Nanobody variants against a Helicobacter YopX domain protein

Target, a YopX protein domain-containing protein from Helicobacter: MTRLEFRVYSYYDKRYLPLEVKDSEIYVNAFGQVRYTKQTNDLPCLPQGELQIEIFTGFYDKNKKQIYEGDIVRFEADSHDMGILTIVGAVSFKKGRFIIKGYEDLFPHYSFFDFVSRYKDIRIIGNIHENSELLGGEE

Starting nanobody: QLQLVESGGGLVQAGGSMRLSCAASRNIADYLVGWHRQAPGKQRELVAKIYRDRTGYADSVKGRFTISRDNTKNTVYLQMNSLKVEDTAVYYCAALRLEGNHLYWGQGTQVTVSS

Predicted structure:
């Protein structure tokens, strides 16, 4: 990965913010504040405490879509001792690396890169904001 | 909600044995269930796991600890033999539904191994 790419989810607007509005482009400054490059009358409200910046992991799913922090992915993993496991989980950044949230204790020797490189059927099936039902709990 | 309750912890002399139980509030036959432990000043570590008919163990406990389950009682056990002072920790039961990625934790039970 030679370039930082990101997206911004707004809890205030309950959507991902547009990358551009009438020639005004979204950016993040060095202090982590989300802004647009030009003032215009169609800009979304930017309450900084209600915005979540999600970073491109540098990896693509089997459909060549960019995998971001906050994406929910599905794949099958060969655990060796537990057999083939079907994994559905959210991509997260923790302790200097991307992980599948909740699975890091079960797969302590795998980084997110190991999952993507080893399990070529990894697929984005949603994200934590719009598809939270995919992360389970009691159903 | 899935609830997990550990029991069976306490004080034991080195070389002794102890059996921990993790009782679940509902059926966990299709969950990946693990026993974790956390000693003072250390990070939590997985010591044993079970999924269907398969088990796995950390190297530090292999040959001494045995994980098993009784699905009719919704309970997972950890039989700990040949206990050492370094096995002293709070032991936690965890259950994971693999599709849906929800990890449930119990409250923990203290195991203290005296020399």
């Amino acid at each position: 990965m030679t370039r930082l790419e990101f997206r911004v989810y707004s809890y205030y607007d309950k959507r991902y913010l547009p990358l551009e509005v009438k020639d005004s482009e979204i950016y993040v400054n060095a202090f982590g504040q989300v802004r647009y490059t030009k003032q215009t009358n169609d800009l979304p409200c930017l309450p900084q405490g209600e915005l979540q910046i999600e970073i491109f992991t540098g990896f693509y799913d089997k459909n060549k879509k960019q995998i971001y922090e906050g994406d929910i992915v599905r794949f099958e993993a060969d655990s060796h001792d537990m057999g083939i496991l079907t994994i559905v989980g959210a991509v997260s950044f923790k302790k200097g690396r991307f992980i599948i949230k909740g699975y890091e204790d079960l797969f302590p020797h795998y980084s997110f890169f190991d999952f993507v490189s080893r399990y070529k059927d990894i697929r984005i099936i949603g994200n934590i904001h719009e598809n939270s039902e995919l992360l389970g709990g009691e159903e | 909600q899935l609830q997990l309750v550990e029991s069976g912890g306490g004080l034991v002399q080195a070389g002794g044995s102890m059996r921990l139980s993790c009782a679940a509030s509902r059926n966990i036959a299709d969950y990946l269930v693990g026993w974790h432990r956390q000693a003072p000043g250390k990070q939590r570590e997985l010591v044993a796991k079970i999924y269907r008919d398969r088990t796995g163990y950390a190297d530090s406990v292999k040959g001494r600890f045995t994980i098993s389950r009784d699905n009719t009682k919704n309970t997972v056990y950890l039989q700990m033999n040949s206990l050492k002072v370094e096995d002293t920790a709070v032991y936690y039961c965890a259950a994971l539904r693999l599709e849906g990625n929800h990890l449930y934790w119990g409250q923990g039970t203290q195991v203290t191994v005296s020399s």

The site centred on target strand residues L85 to G89 and the loops around target M82, Y103, L106 and G136. The nanobody's CDR3 lay against the strand, while CDR2 covered target M82 and formed a salt bridge from K49 to target D81. Numbering is sequential along each chain, not by an antibody scheme, and residues are the binder's unless marked as the target's. All structures and effects here come from a structural model, and though plausible, none has been checked by experiment. Each mutant was compared with its parent, the best design up to that point.

L98->S + G100->I + H102->R was a better predicted binder than the start and became the parent. S98 gave up leucine's packing on target L85 but hydrogen-bonded to the backbone of target T86 and rested against target Y103. I100 lost glycine's backbone hydrogen bond to target G136, while R102 packed on that residue, which histidine had only grazed. No single mutation could be credited.

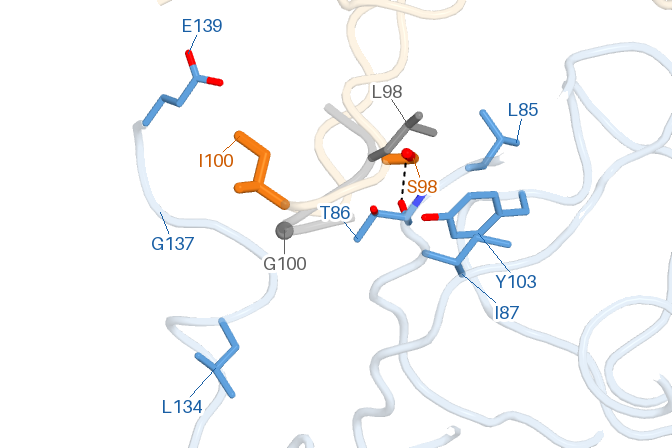
L98->S and G100->I near target L85, T86, Y103 and L134, with old side chains gray, new ones orange and target residues blue. Each close-up shows one of several predicted models, with close polar atoms joined by dashes; the description keeps to bonds found in a majority of the models.

With R54->Q + E99->D, predicted binding was greatly reduced. R54 had lain against target M82 and G83, whereas the shorter glutamine hardly reached that loop. D99 kept glutamate's contacts with target T86, but L32, L46 and K49 all lost hold of target L106. These losses may have outweighed a few new CDR3 contacts.

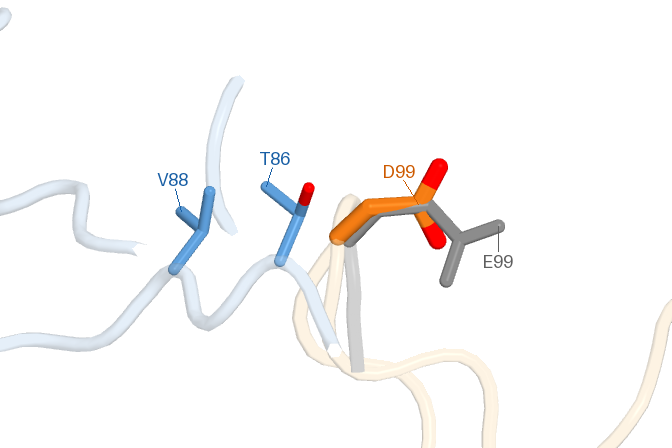
E99->D beside target T86 and V88.

S98->K + I100->D was strongly disfavored by the calculation. S98 had hydrogen-bonded to target T86, V88 and Y103, and I100 had skimmed target L134 and L135. The mutant could not be placed reliably, so it is only an inference that charged side chains suited this largely nonpolar patch badly.

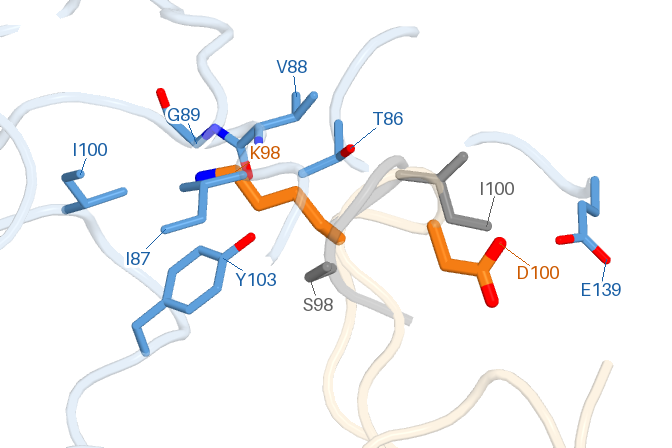
S98->K and I100->D laid onto the parent's pose, near target T86, I87, V88 and Y103.

T55->W + E99->T gave a poorer predicted binder. Despite its size, tryptophan made only glancing contact near target M82, as threonine had. T99 still touched target T86 but lacked the backbone hydrogen bond to it, a possible cost that a new salt bridge from R26 to target E139 did not appear to repay.

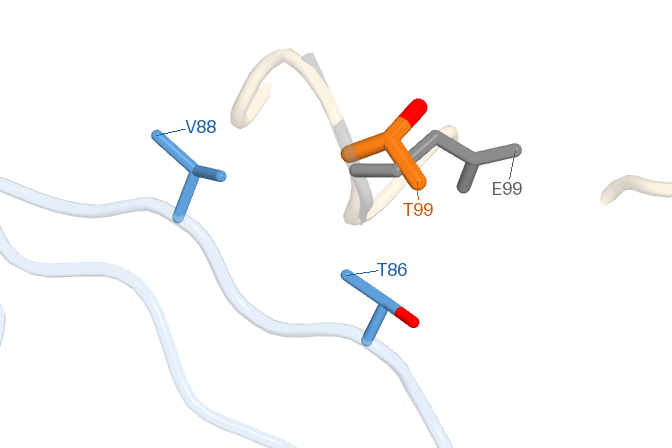
E99->T with target T86 and V88.

Y51->F + R102->A left predicted binding about unchanged, and the parent was kept. Phenylalanine covered target M82 and L85 just as tyrosine had, suggesting that the ring mattered more than the hydroxyl. A102 kept little of arginine's contact with target G136, and N101 lost a hydrogen bond to target K101, with no evident net penalty.

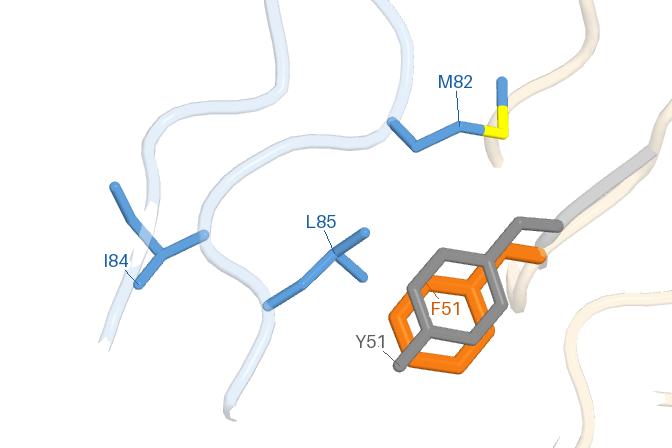
Y51->F beside target M82, I84 and L85.

R54->K + R102->P was predicted to diminish binding. The nanobody took a different pose, with residue 54 leaving target M82 and G83 to meet target Y103 and the backbone of target L135. P102 had no lasting contact to replace arginine's with target G136. Keeping a positive charge at 54 was not enough to preserve the arrangement in this pair.

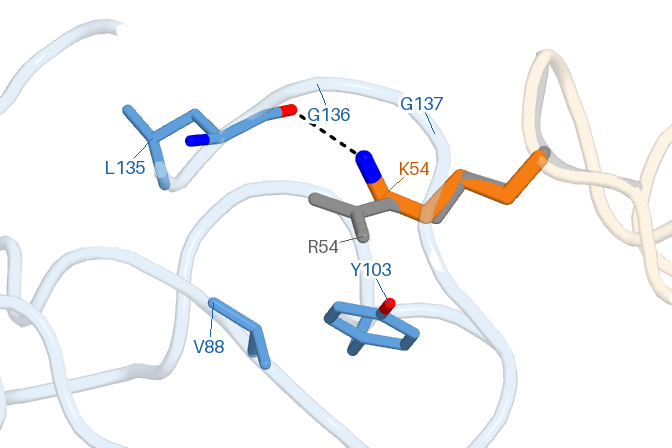
R54->K near target V88, Y103 and L135, with the parent laid onto the new pose.

The calculation disfavored Y31->F + I100->R + N101->P. Neither F31 nor R100 engaged the target steadily, and their predecessors had done little there. N101 had hydrogen-bonded to the backbone of target V88 and K101; proline packed in the same area but has no hydrogen to donate. That loss, along with the backbone bond from S98 to target V88, was a likely cause.

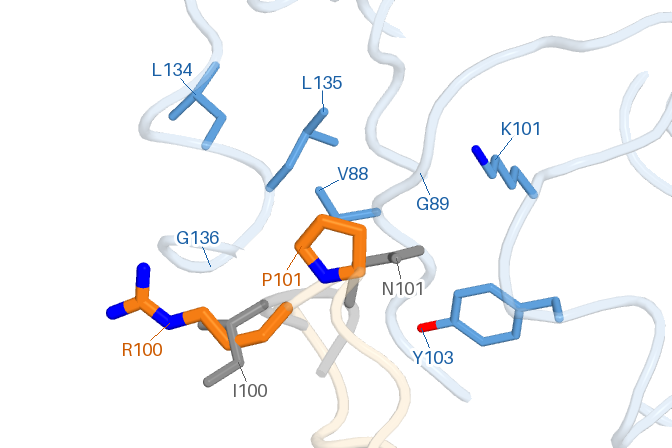
N101->P and I100->R near target V88, G89, K101 and L135.

R54->S + R97->N + N101->M was a much poorer predicted binder. In the parent, R54 had covered target M82 and G83, N101 had bonded to the target backbone, and R97 had made no stable contact. Serine lacks arginine's reach and methionine lacks asparagine's amide, but with no dependable pose these remained only possible reasons.

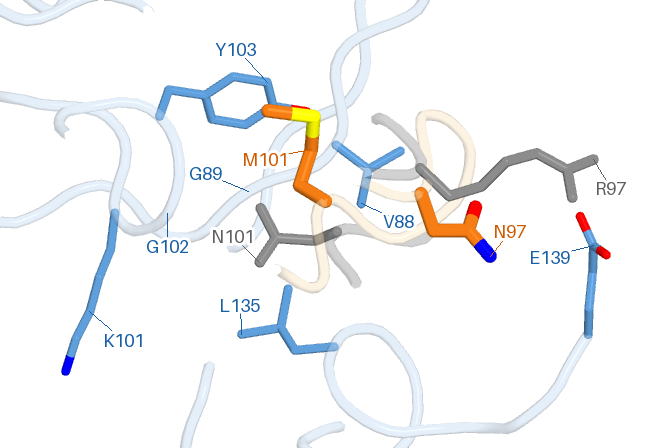
N101->M and R97->N laid onto the parent's pose, near target V88, K101 and Y103.

For R26->N + G34->R + R54->H, predicted binding fell sharply. R26 had held no steady contact, G34 had lain at the edge of target L106, and R54 had packed on the target M82 loop. Arginine in place of glycine might have crowded the interface or strained the fold, although the model settled on no pose that could show this.

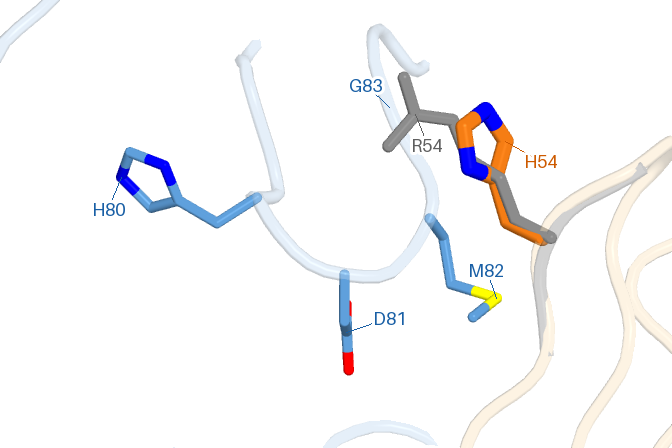
R54->H laid onto the parent's pose, beside target H80, D81, M82 and G83.

E99->G + I100->R was favored by the calculation and was carried forward. Glycine gave up packing on target T86 but kept the backbone hydrogen bond, which needs no side chain. Where I100 had made only light contact, the R100 backbone bonded to target Y103. L103 gained packing on target D105 and L106, perhaps offsetting the contacts that S98 lost with target V88 and Y103.

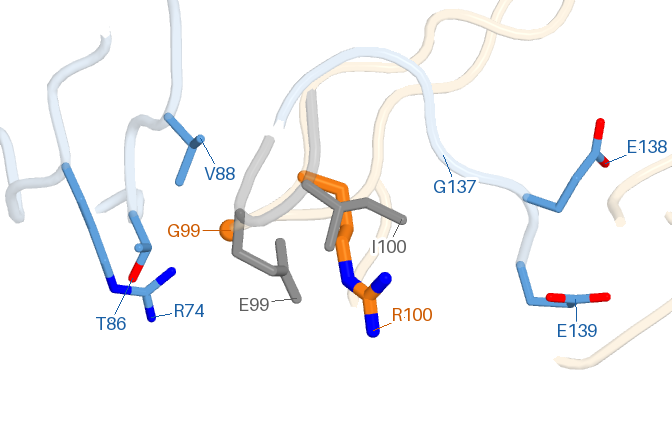
I100->R and E99->G near target R74, T86, V88 and E139.

S98->L + G99->E was predicted to boost binding, and this mutant became the parent. In place of serine's hydrogen bond to target T86, leucine packed among target L85, I87 and Y103 and paired its backbone with target V88. E99 added packing on target T86. The pose shifted, bringing L32 onto target Y110 and H36 onto target F107, while L32 and L46 left target L106. Fuller burial of nonpolar surface plausibly explained the gain.

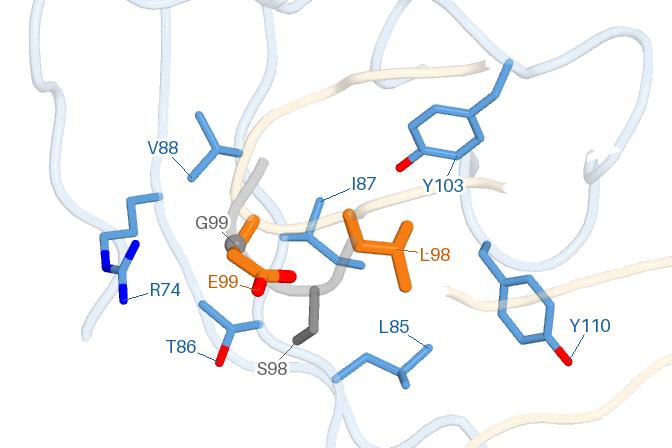
S98->L and G99->E with target L85, T86, I87, V88 and Y103.

N101->Y + L103->R greatly reduced predicted binding. Tyrosine packed on target V88, G102 and Y103 but lost asparagine's hydrogen bonds to target V88, K101 and G136. Residue 103 traded a hydrophobic seat on target Y103, L106 and F107 for a salt bridge with target D105, and the pose moved. The new polar contacts apparently could not replace the original fit.

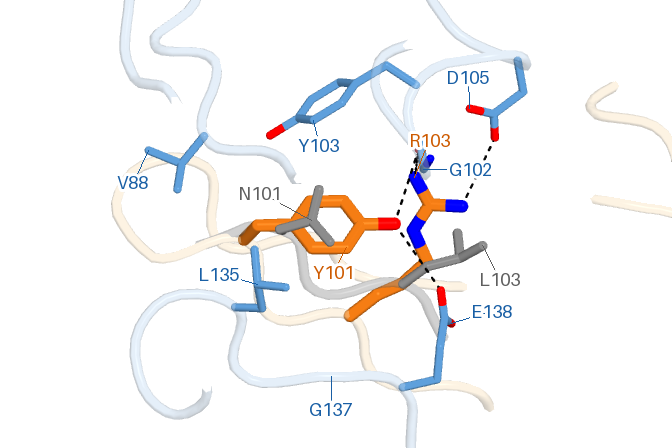
N101->Y and L103->R near target G102, Y103, D105 and E138.

L32->I + R54->S was a poorer predicted binder than its parent. Leucine had spanned target M82, F107 and Y110, whereas isoleucine, branched closer to the backbone, met target L106 and F107 in a shifted pose. S54 kept target M82 but lost target G83, and K49 lost its hydrogen bond to target Y110. Either mutation could have been responsible.

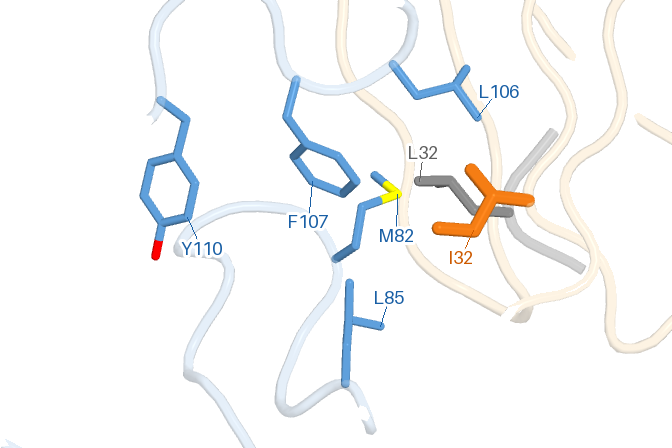
L32->I among target M82, L106, F107 and Y110.

The calculation strongly disfavored G56->Y + N101->S + R102->P. Y56 reached target D81, where glycine had only brushed target M82, and P102 kept contact with target G136. Of asparagine's contacts, however, S101 retained only the bond to target K101. That thinner network may have been costly, as may a shift that took L32 off target Y110 and H36 off target F107.

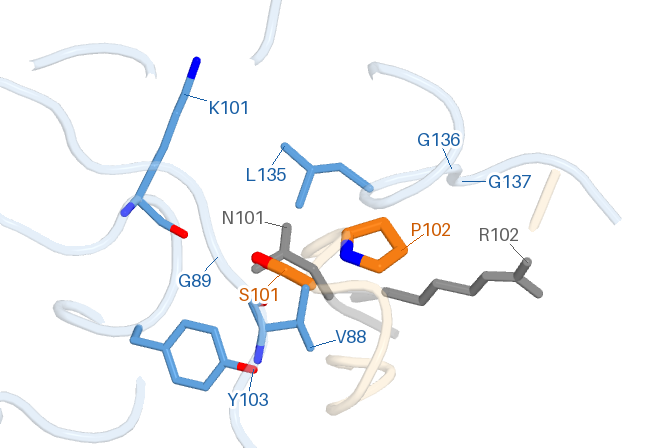
N101->S and R102->P near target V88, K101, L135 and G136.

L98->I + E99->D was predicted to diminish binding severely. Isoleucine still touched target L85 and Y103, but lost target I87 and the backbone bond to target V88. The shorter D99 scarcely reached target T86 and no longer bonded to its backbone. Together, two conservative mutations seemed to have loosened CDR3 from the target strand.

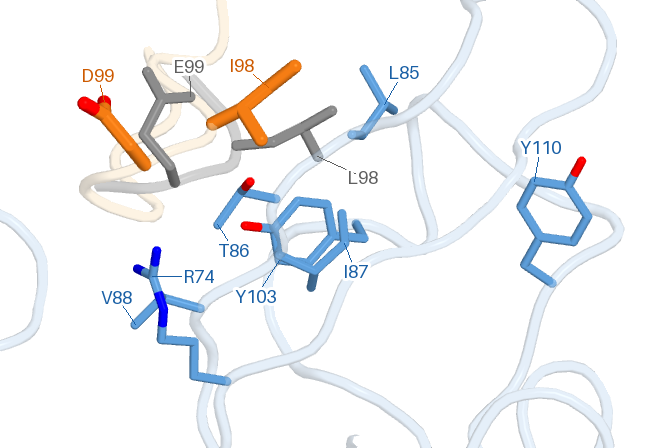
L98->I and E99->D beside target L85, T86, I87, V88 and Y103.

The best design overall came from the S98->L + G99->E mutant. It was a far better predicted binder than the start, with a confidently modelled interface, yet differed from it only by G100->R + H102->R. Its sequence was: QLQLVESGGGLVQAGGSMRLSCAASRNIADYLVGWHRQAPGKQRELVAKIYRDRTGYADSVKGRFTISRDNTKNTVYLQMNSLKVEDTAVYYCAALRLERNRLYWGQGTQVTVSS

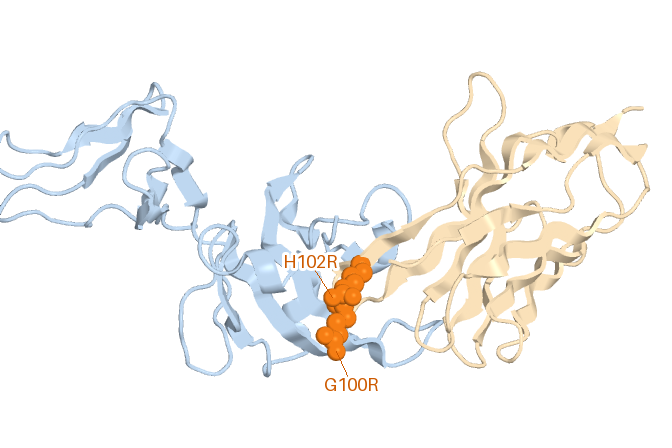
The whole final complex, with the target pale blue, the binder pale orange and the side chains that differ from the start as orange spheres.

The predictions favored a CDR3 that paired its backbone with target T86 and V88, with leucine at 98 against target L85, I87 and Y103 and glutamate at 99. They favored asparagine at 101, whose small amide can bond to the target backbone, and arginines at 100 and 102 beside target G136. Neither arginine formed a salt bridge, and alanine at 102 was tolerated in one mutant, so the contacts did not fully explain their advantage. Around this core, L32, L96, L103 and framework H36 and W105 covered the hydrophobic patch of target Y103, L106, F107 and Y110. In CDR2, the preferred pattern was lysine at 49 for target D81, an aromatic ring at 51, and a long arginine at 54 across target M82 and G83.

The predictions went against every mutant that replaced R54 or N101, or that carried aspartate or threonine at 99, lysine or isoleucine at 98, proline at 102 or arginine at 103. Each of these came with other mutations, so they are cautions rather than isolated effects. Overall, the calculation favored keeping the backbone hydrogen bonds and nonpolar packing over trading them for new salt bridges.